Nanobody variants against the UPF0231 protein CRM76_17390

Target, the gammaproteobacterial UPF0231 protein CRM76_17390: MDYEFRHDIGGQVVAVFSMGHEAVGHWLNEEVKGDLTLVTEIEQAAAELKGSERQWQRVGHEYTLWLDSEEVMVRANQLALEGDELDEGMRYYDEESLALCGLEDFLQVLSRYRSFILRR

Starting nanobody (VHH): QLQLVETGGGLVKPGGSLRLSCVVSGFNLSFYLMAWVRQAPGKELEWVSSIQVLAGKTYYEDSVKGRFTISTDNAKNTLYLQMSSLKPEDTAVYYCARIEDPGLGTGIGLVHWGQGTQVTVSS

Modelled complex:
């Protein structure tokens, strides 16, 4: 999972992800928008999930974040307009509308995002 | 409009098996965290099992692990709970649910649910 943080021409923080993880960047840019209180809440939720079969979810305006003790999913809330067949390997959604990654990798993303926002 | 319709309940002896079905309309179940929850008479709702189809993940309450299997038929937009080795403690109304907010600590938060199907395990 490759990514970077930068400022756009207007000075706003932009996360750019590649290789099938664009939805993580979209969620950071559209839902988080530098809100480090939300980042802390997510990190605390992840710590409480460790070693359990519990999940945690945050439904945003356009994207939903879901996680368990091992994995994270980011999806667009309007994902359902593409095909419905998952068990035959067919693509069911726009690649920019869904991302899956490991929880440890996602927590590293959040840590680096916090550092970038704070100019560390 | 969202609808969840549970079927397959009934009276069964201890050690028996049942398969619950939940036909969903108004949304694609494969895009949401779906669950079976149950309520025994005079008790609070209890989470039983969940499935996140997009993540390929299933989850079970400790007391049903190894006895119950959650699954979906995505083409039919249907959620299943295969129950085996049933015990009197499994007696409850079983609900199919879409989990909107699982909440920390319970796995049940804000849900959409059906009208339920009665499972009675009795000798």
């Amino acid at each position: 999972m490759d990514y970077e943080f930068r400022h756009d021409i207007g000075g706003q923080v932009v996360a750019v992800f590649s290789m099938g993880h664009e939805a993580v960047g979209h969620w950071l840019n559209e839902e988080v928008k530098g809100d480090l209180t939300l980042v802390t809440e997510i990190e605390q939720a992840a710590a409480e999930l460790k070693g359990s079969e519990r999940q945690w979810q945050r439904v945003g305006h356009e994207y939903t974040l879901w996680l368990d003790s091992e994995e994270v999913m980011v999806r667009a809330n309007q994902l359902a307009l593409e095909g419905d067949e998952l068990d035959e390997g067919m693509r069911y959604y726009d690649e920019e509308s869904l991302a899956l990654c490991g929880l440890e990798d996602f927590l590293q993303v959040l840590s680096r995002y916090r550092s970038f926002i704070l100019r560390r | 409009q969202l609808q969840l319709v549970e079927t397959g309940g009934g009276l069964v002896k201890p050690g028996g098996s049942l398969r619950l079905s939940c036909v969903v309309s108004g949304f694609n179940l494969s895009f949401y965290l779906m669950a079976w929850v149950r309520q025994a008479p005079g008790k609070e709702l209890e989470w039983v099992s969940s499935i996140q189809v997009l993540a390929g993940k299933t989850y079970y309450e400790d007391s049903v692990k190894g006895r119950f299997t959650i699954s979906t038929d995505n083409a039919k937009n249907t959620l299943y709970l295969q129950m085996s080795s049933l015990k009197p403690e499994d007696t409850a109304v079983y609900y199919c649910a879409r989990i909107e907010d699982p909440g920390l600590g319970t796995g049940i938060g804000l849900v959409h649910w059906g009208q339920g199907t009665q499972v009675t395990v009795s000798s």

Numbering is sequential along each chain, without an antibody scheme. All structures and changes in binding described here were predicted by computation, and none was measured.

The site spanned several target strands, with W56, W66 and M73 offering nonpolar surface, and took in the acidic loop residues E53, D68 and E70 and the helical residues L79, A80 and D84. The nanobody's CDR1 lay against those helical residues. CDR2 covered W66 and M73 and reached the acidic loops, while CDR3 ran along target W56 and Q57 toward E48. The starting nanobody served as the first working design.

1. With F31→Y in CDR1, predicted affinity increased. The phenylalanine had rested on target L79 and A80, with a backbone hydrogen bond to R75. Tyrosine kept the packing and reached G83, although the hydrogen bond was absent. Binder Y32, L54 and K57 also gained packing against target A80, R75 and D68, respectively, so the benefit may have come from a small resettling of the interface more than from the hydroxyl itself. This variant became the working design.

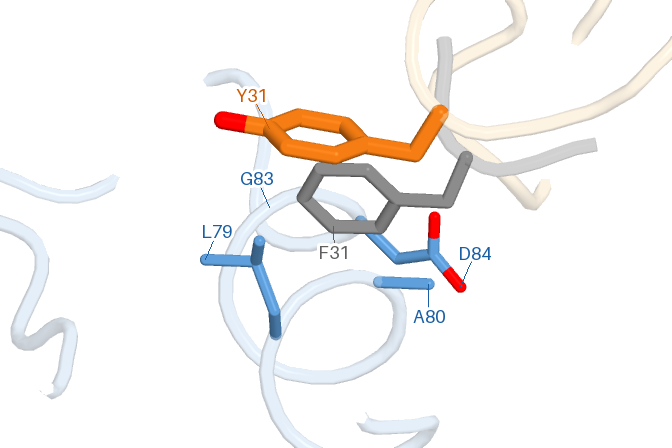
F31→Y, with the old side chain in gray, the new one in orange, and target L79, A80, G83 and D84 in blue. Each close-up shows one of several predicted models, with close polar atoms joined by dashes; the description keeps to bonds found in a majority of the models.

2. D101→Q in CDR3 had a negative predicted effect. The aspartate only grazed target Q57, and the longer, neutral glutamine did little more, brushing Q57 and V59. Further along the loop, binder L104 lost its packing against target E48. In this background the mutation seemed to disturb CDR3 without buying a firm contact, and it was set aside.

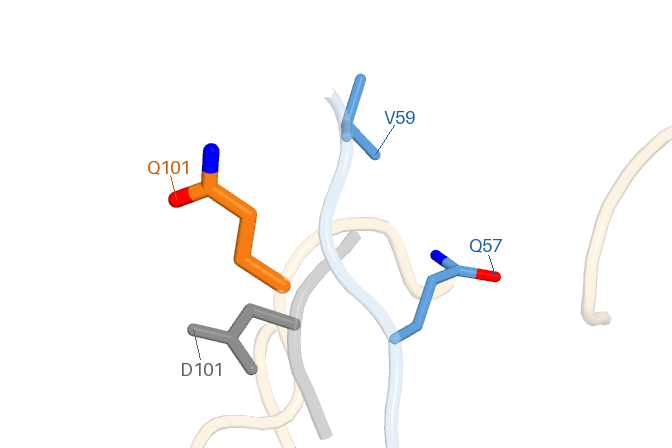
D101→Q beside target Q57 and V59.

3. E100→Q decreased predicted affinity sharply. The glutamate had lain against target V59 and made a backbone hydrogen bond to Q57, whereas the variant could not be placed on the target with confidence. Glutamine has nearly the same shape and the same backbone, so those contacts do not explain the loss. The negative charge may have helped hold CDR3 in shape, and E100 was kept.

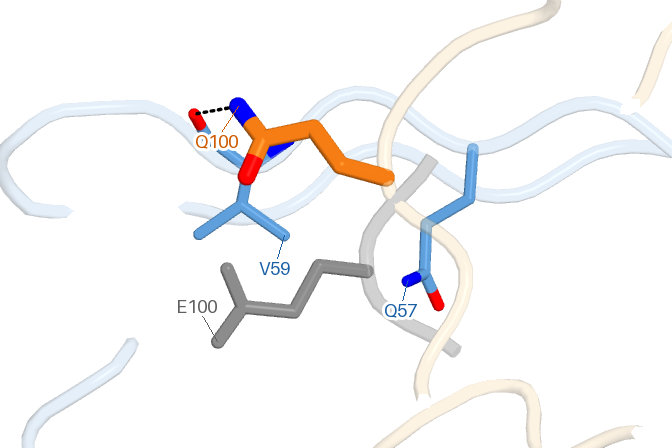
E100→Q with target Q57 and V59.

4. The predicted effect of G105→Y, also in CDR3, was negative. Glycine had made only glancing contact with target R54, and the added ring merely skimmed E48 and R54. Binder L33 gained target Q55, but binder L54 came away from R75 and binder E100 from V59. A bulky residue probably restricted the loop while finding little surface to bury against.

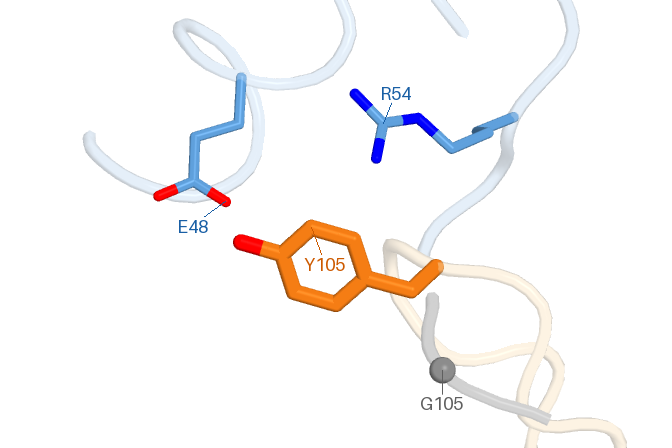
G105→Y near target E48 and R54, with the old binder superimposed on the new pose.

5. K57→Y in CDR2 caused a large decrease in predicted affinity. The lysine had packed against target D68 and formed salt bridges with D68, E70 and E71. With tyrosine there, no reliable binding pose emerged. A neutral ring cannot balance a cluster of carboxylates as a flexible, positively charged side chain can, which is the likeliest reason for so steep a drop.

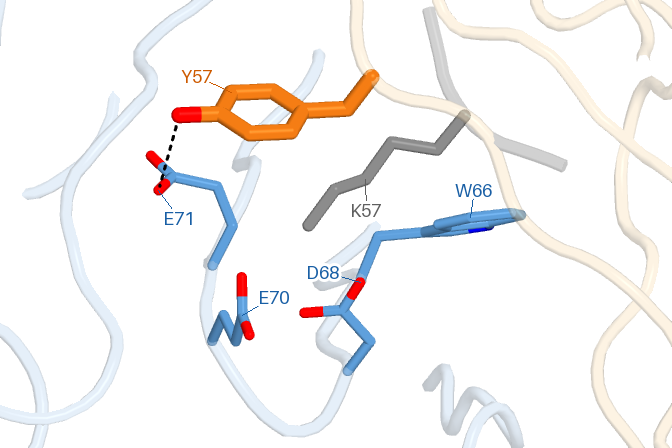
K57→Y among target W66, D68, E70 and E71.

6. Predicted affinity decreased with Q52→F in CDR2. Glutamine had rested against target W66, and phenylalanine touched both W66 and M73. Binder L54 also reached target L98, while binder K57 lost its packing on D68. The extra nonpolar contact looked suitable for this surface, so the contacts do not readily explain the result, though the rigid ring may have displaced its neighbours. Q52 stayed.

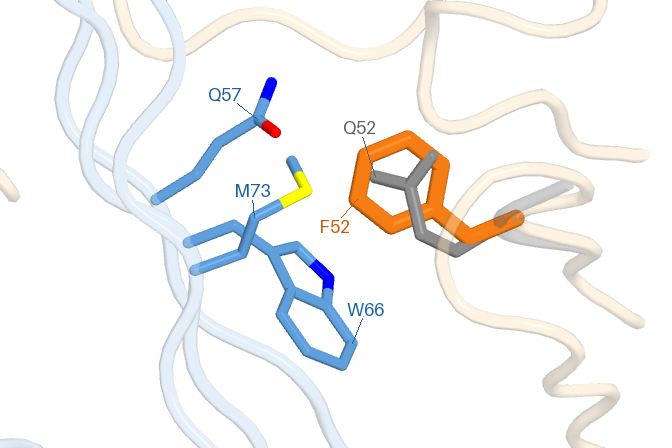
Q52→F with target Q57, W66 and M73.

7. For D101→H, the predicted effect was strongly negative. The aspartate had been only in marginal contact with target Q57, yet the histidine variant had no dependable pose. Losing so slight a contact cannot account for that. An effect on the conformation of CDR3 is plausible, since this position lay between binder E100 and P102, which both engaged the target.

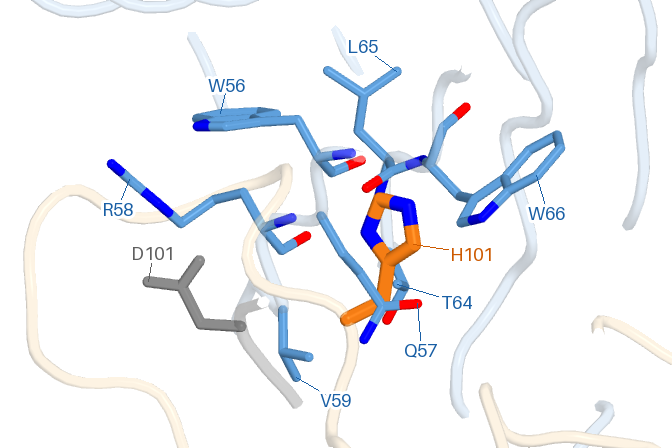
D101→H superimposed on the earlier design's pose, with target residues including W56, Q57, R58, V59 and W66.

8. G103→D in CDR3 decreased predicted affinity. The glycine backbone had hydrogen-bonded to target R54, but aspartate made no lasting contact, despite a charge that might have suited the arginine. Packing was also lost between binder P102 and target Q55, and between binder L54 and target R75. Glycine allows backbone angles that other residues disfavor, and the loop may have needed them to approach R54.

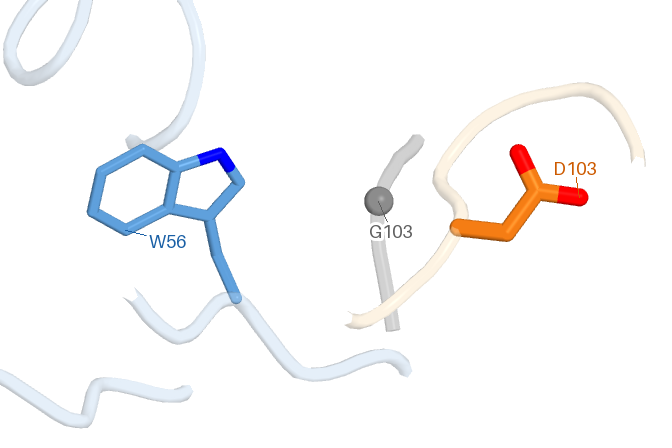
G103→D beside target W56.

9. D101→L gave a negative predicted effect. Leucine brushed target Q57 and V59, hardly improving on the aspartate's light touch on Q57. On either side, binder E100 lost its packing on V59 and binder P102 on Q55. Binder L54 also left target R75, while binder L33 picked up Q55. The hydrophobic side chain apparently found no pocket and unsettled the residues around it.

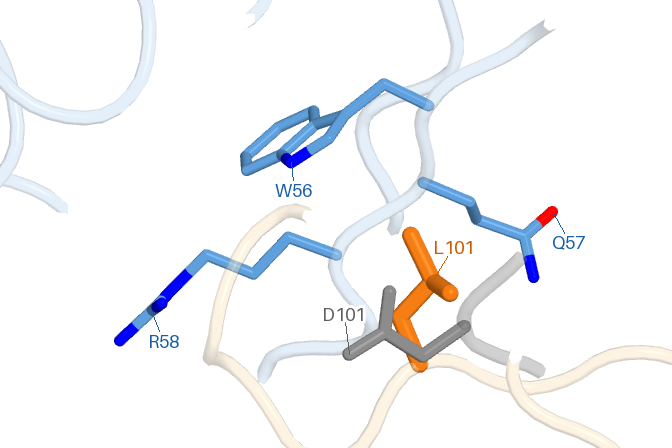
D101→L with target W56, Q57 and R58.

10. When Y31→D/D101→R were made together, predicted affinity decreased. The nanobody adopted a different pose, in which R101 lay against target L100, in place of the old marginal contact with Q57. D31 had no stable partner, whereas tyrosine had covered target L79, A80 and G83. A short carboxylate is a poor match for that nonpolar patch, but neither mutation was tried alone, so their contributions cannot be separated.

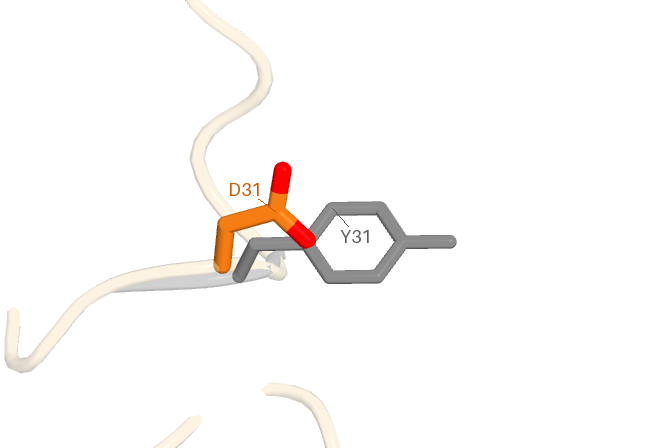
Y31→D with the old binder superimposed on the new pose and no target residue close enough to draw.

11. The CDR1 pair F27→R/Y31→M had a negative predicted effect. F27 had lightly touched target D84 and L86, and arginine lay against L81 instead. Methionine kept target L79 and A80 and made a backbone hydrogen bond to R75, but gave up G83. In CDR2, L54 and K57 lost their packing on target R75 and D68. Methionine did preserve part of the ring's nonpolar role, and this variant alone could not show which mutation was costly.

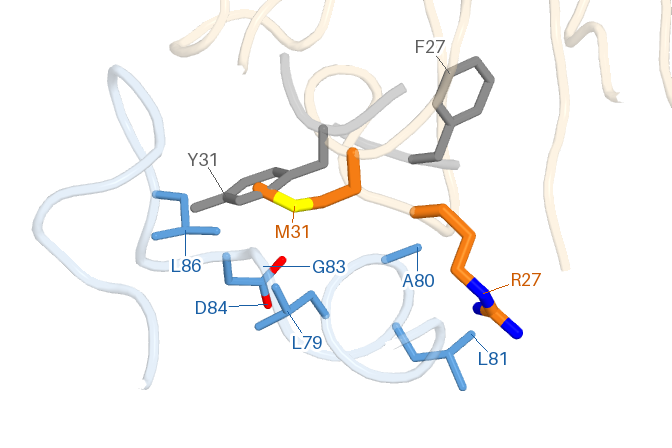
F27→R/Y31→M with target L79, A80, L81, G83, D84 and L86.

12. F27→R on its own also decreased predicted affinity. Arginine again settled on target L81, forming no salt bridge with D84. The same CDR2 packing on R75 and D68 disappeared, as did the backbone hydrogen bond from binder Y60 to target E53, although binder L33 gained Q55. This mutation was therefore unfavorable without any change at position 31. The phenylalanine may have mattered chiefly as an internal support for CDR1.

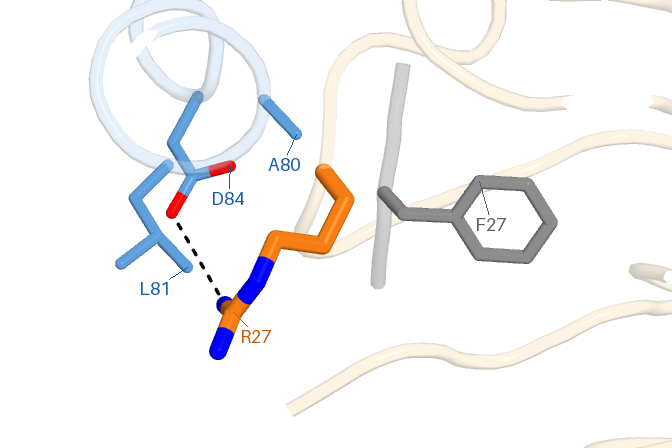
F27→R near target A80, L81 and D84.

13. With N28→Y/D101→L, the predicted effect was negative. Asparagine had packed against target G83 and hydrogen-bonded to its backbone, while its own backbone bonded to D84. Tyrosine made just a hydrogen bond to the D84 backbone. L101 remained at the fringe of target Q57, binder E100 lost its backbone bond to Q57, and binder L54 and P102 lost their packing on R75 and Q55. Because D101→L was already unfavorable alone, the cost of the tyrosine remained uncertain.

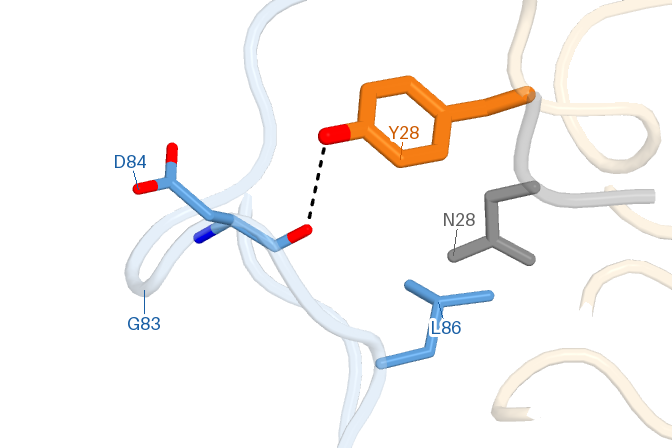
N28→Y beside target G83, D84 and L86.

14. A55→L in CDR2 increased predicted affinity. Alanine had reached only target W66, whereas leucine spread across W66, M73 and L100. These strand residues form a hydrophobic surface, and the larger branched side chain probably buried a part that a methyl group had left exposed. Binder L33 gained target Q55, and the variant came out ahead even though binder L54 and K57 lost their packing on R75 and D68. The working design now carried Y31 and L55.

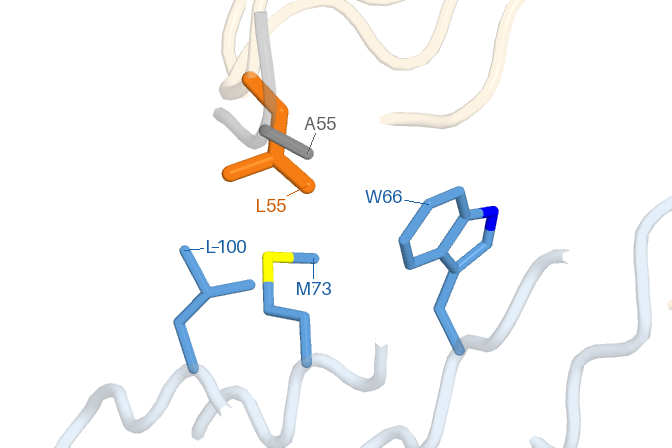
A55→L with target W66, M73 and L100.

15. At the neighbouring position, L54→F had a negative predicted effect. In the working design, leucine lay against target M73 and L98, and phenylalanine kept both while adding Y93. However, binder L55 lost target M73, binder Y31 lost G83, and binder Y60 lost its backbone hydrogen bond to E53. The ring may have competed with L55 for room over M73 and shifted the rest of the nanobody. L54 was retained.

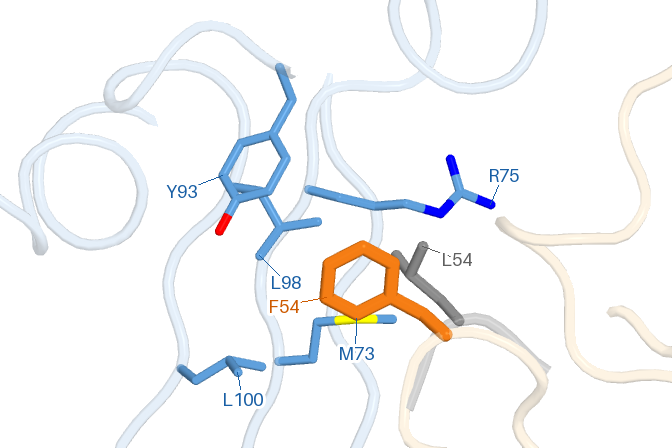
L54→F among target M73, R75, Y93, L98 and L100.

16. With Y31→F/D101→Q, predicted affinity increased. By this stage Y31 had a backbone hydrogen bond to target R75 as well as packing on L79, A80 and G83; phenylalanine kept all of these and added L86. Q101 still only grazed Q57, but the backbones of binder G105 and G107 now bonded to target R54. Framework W47 also met target E53, while binder E100 lost V59. Before L55 was present, phenylalanine at 31 and glutamine at 101 had each been the less favored choice, so the gain presumably depended on their pairing or on the new background. Both were carried into the working design.

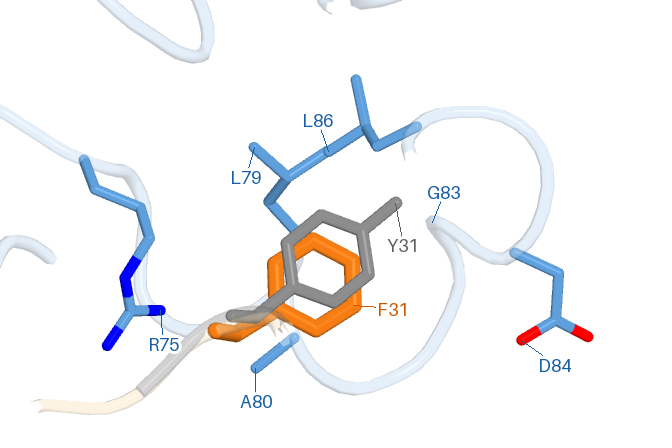
Y31→F with target R75, L79, A80, G83, D84 and L86.

17. V111→A in CDR3 decreased predicted affinity. Neither residue made sustained contact with the target. Even so, binder G103 and G107 lost their backbone hydrogen bonds to target R54, and binder P102 slipped off Q55. New packing of binder L33 on Q57 and binder E100 on V59 did not compensate. The valine probably supported the loop from within the nanobody, and it was kept.

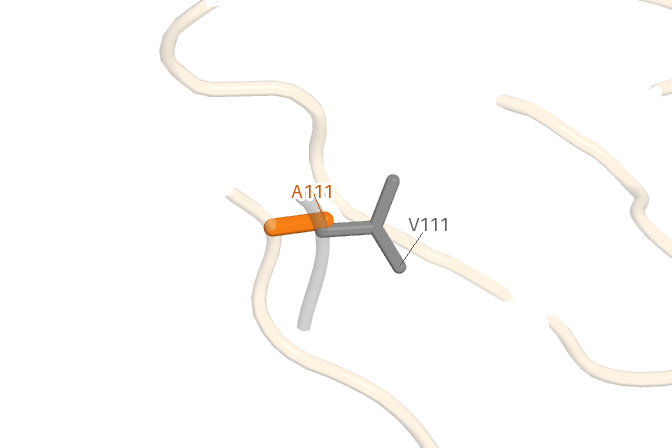
V111→A, with no target residue near enough to be shown.

18. F31→V left predicted affinity essentially unchanged. Valine preserved the backbone hydrogen bond to target R75 and packed against R75 and A80, giving up L79, G83 and L86. An aromatic ring thus appeared dispensable in this background, perhaps because a compact nonpolar side chain close to R75 served about as well. With no clear gain, the working design kept F31.

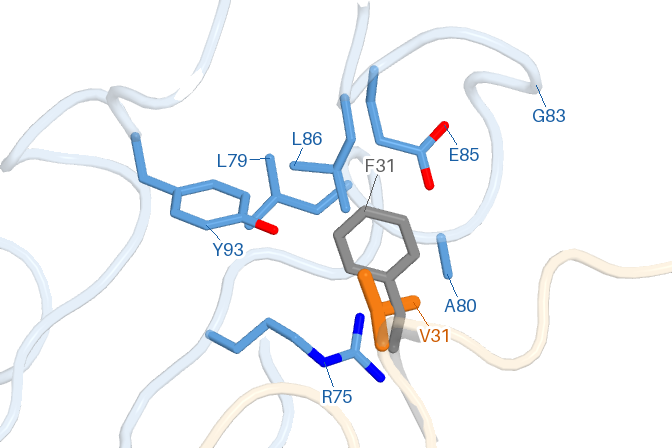
F31→V with target residues including R75, L79, A80, G83 and L86.

The best design overall was variant 16: QLQLVETGGGLVKPGGSLRLSCVVSGFNLSFYLMAWVRQAPGKELEWVSSIQVLLGKTYYEDSVKGRFTISTDNAKNTLYLQMSSLKPEDTAVYYCARIEQPGLGTGIGLVHWGQGTQVTVSS

It differed from the start by A55→L/D101→Q, position 31 having returned to phenylalanine. Its predicted affinity was far higher than that of the starting nanobody, and its interface was modelled with confidence.

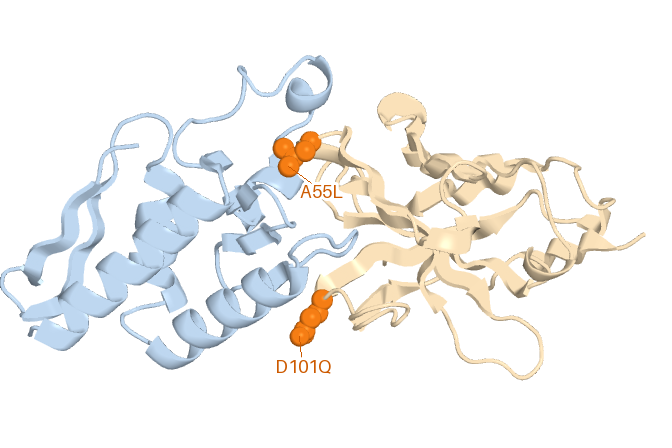
The whole final complex, with the target in pale blue, the binder in pale orange, and side chains that differ from the start as orange spheres.

Against this target, the predictions favored a CDR2 that combined nonpolar packing with a positive charge. Leucines at binder positions 54 and 55 together covered target W66, M73 and L100, with binder Q52 alongside, while K57 paired with the acidic D68, E70 and E71. Binder W47, Y59, Y60 and K65 gathered around target E53, though they were never varied. In CDR1, position 31 suited an aromatic or compact nonpolar side chain next to target R75 and A80. CDR3 worked largely through backbone hydrogen bonds to target Q57 and R54, and the predictions favored keeping E100, the glycines at 103 and 105, and V111 behind them. Glutamine at 101 was favored only in the company of F31 and L55.

The predictions argued against the aromatic replacements tried at binder positions 52, 54, 57 and 105, against removing the charge at 57 or 100, and against histidine or leucine at 101. They also called for care with residues such as binder F27 and V111, which hardly met the target but whose replacement decreased predicted affinity.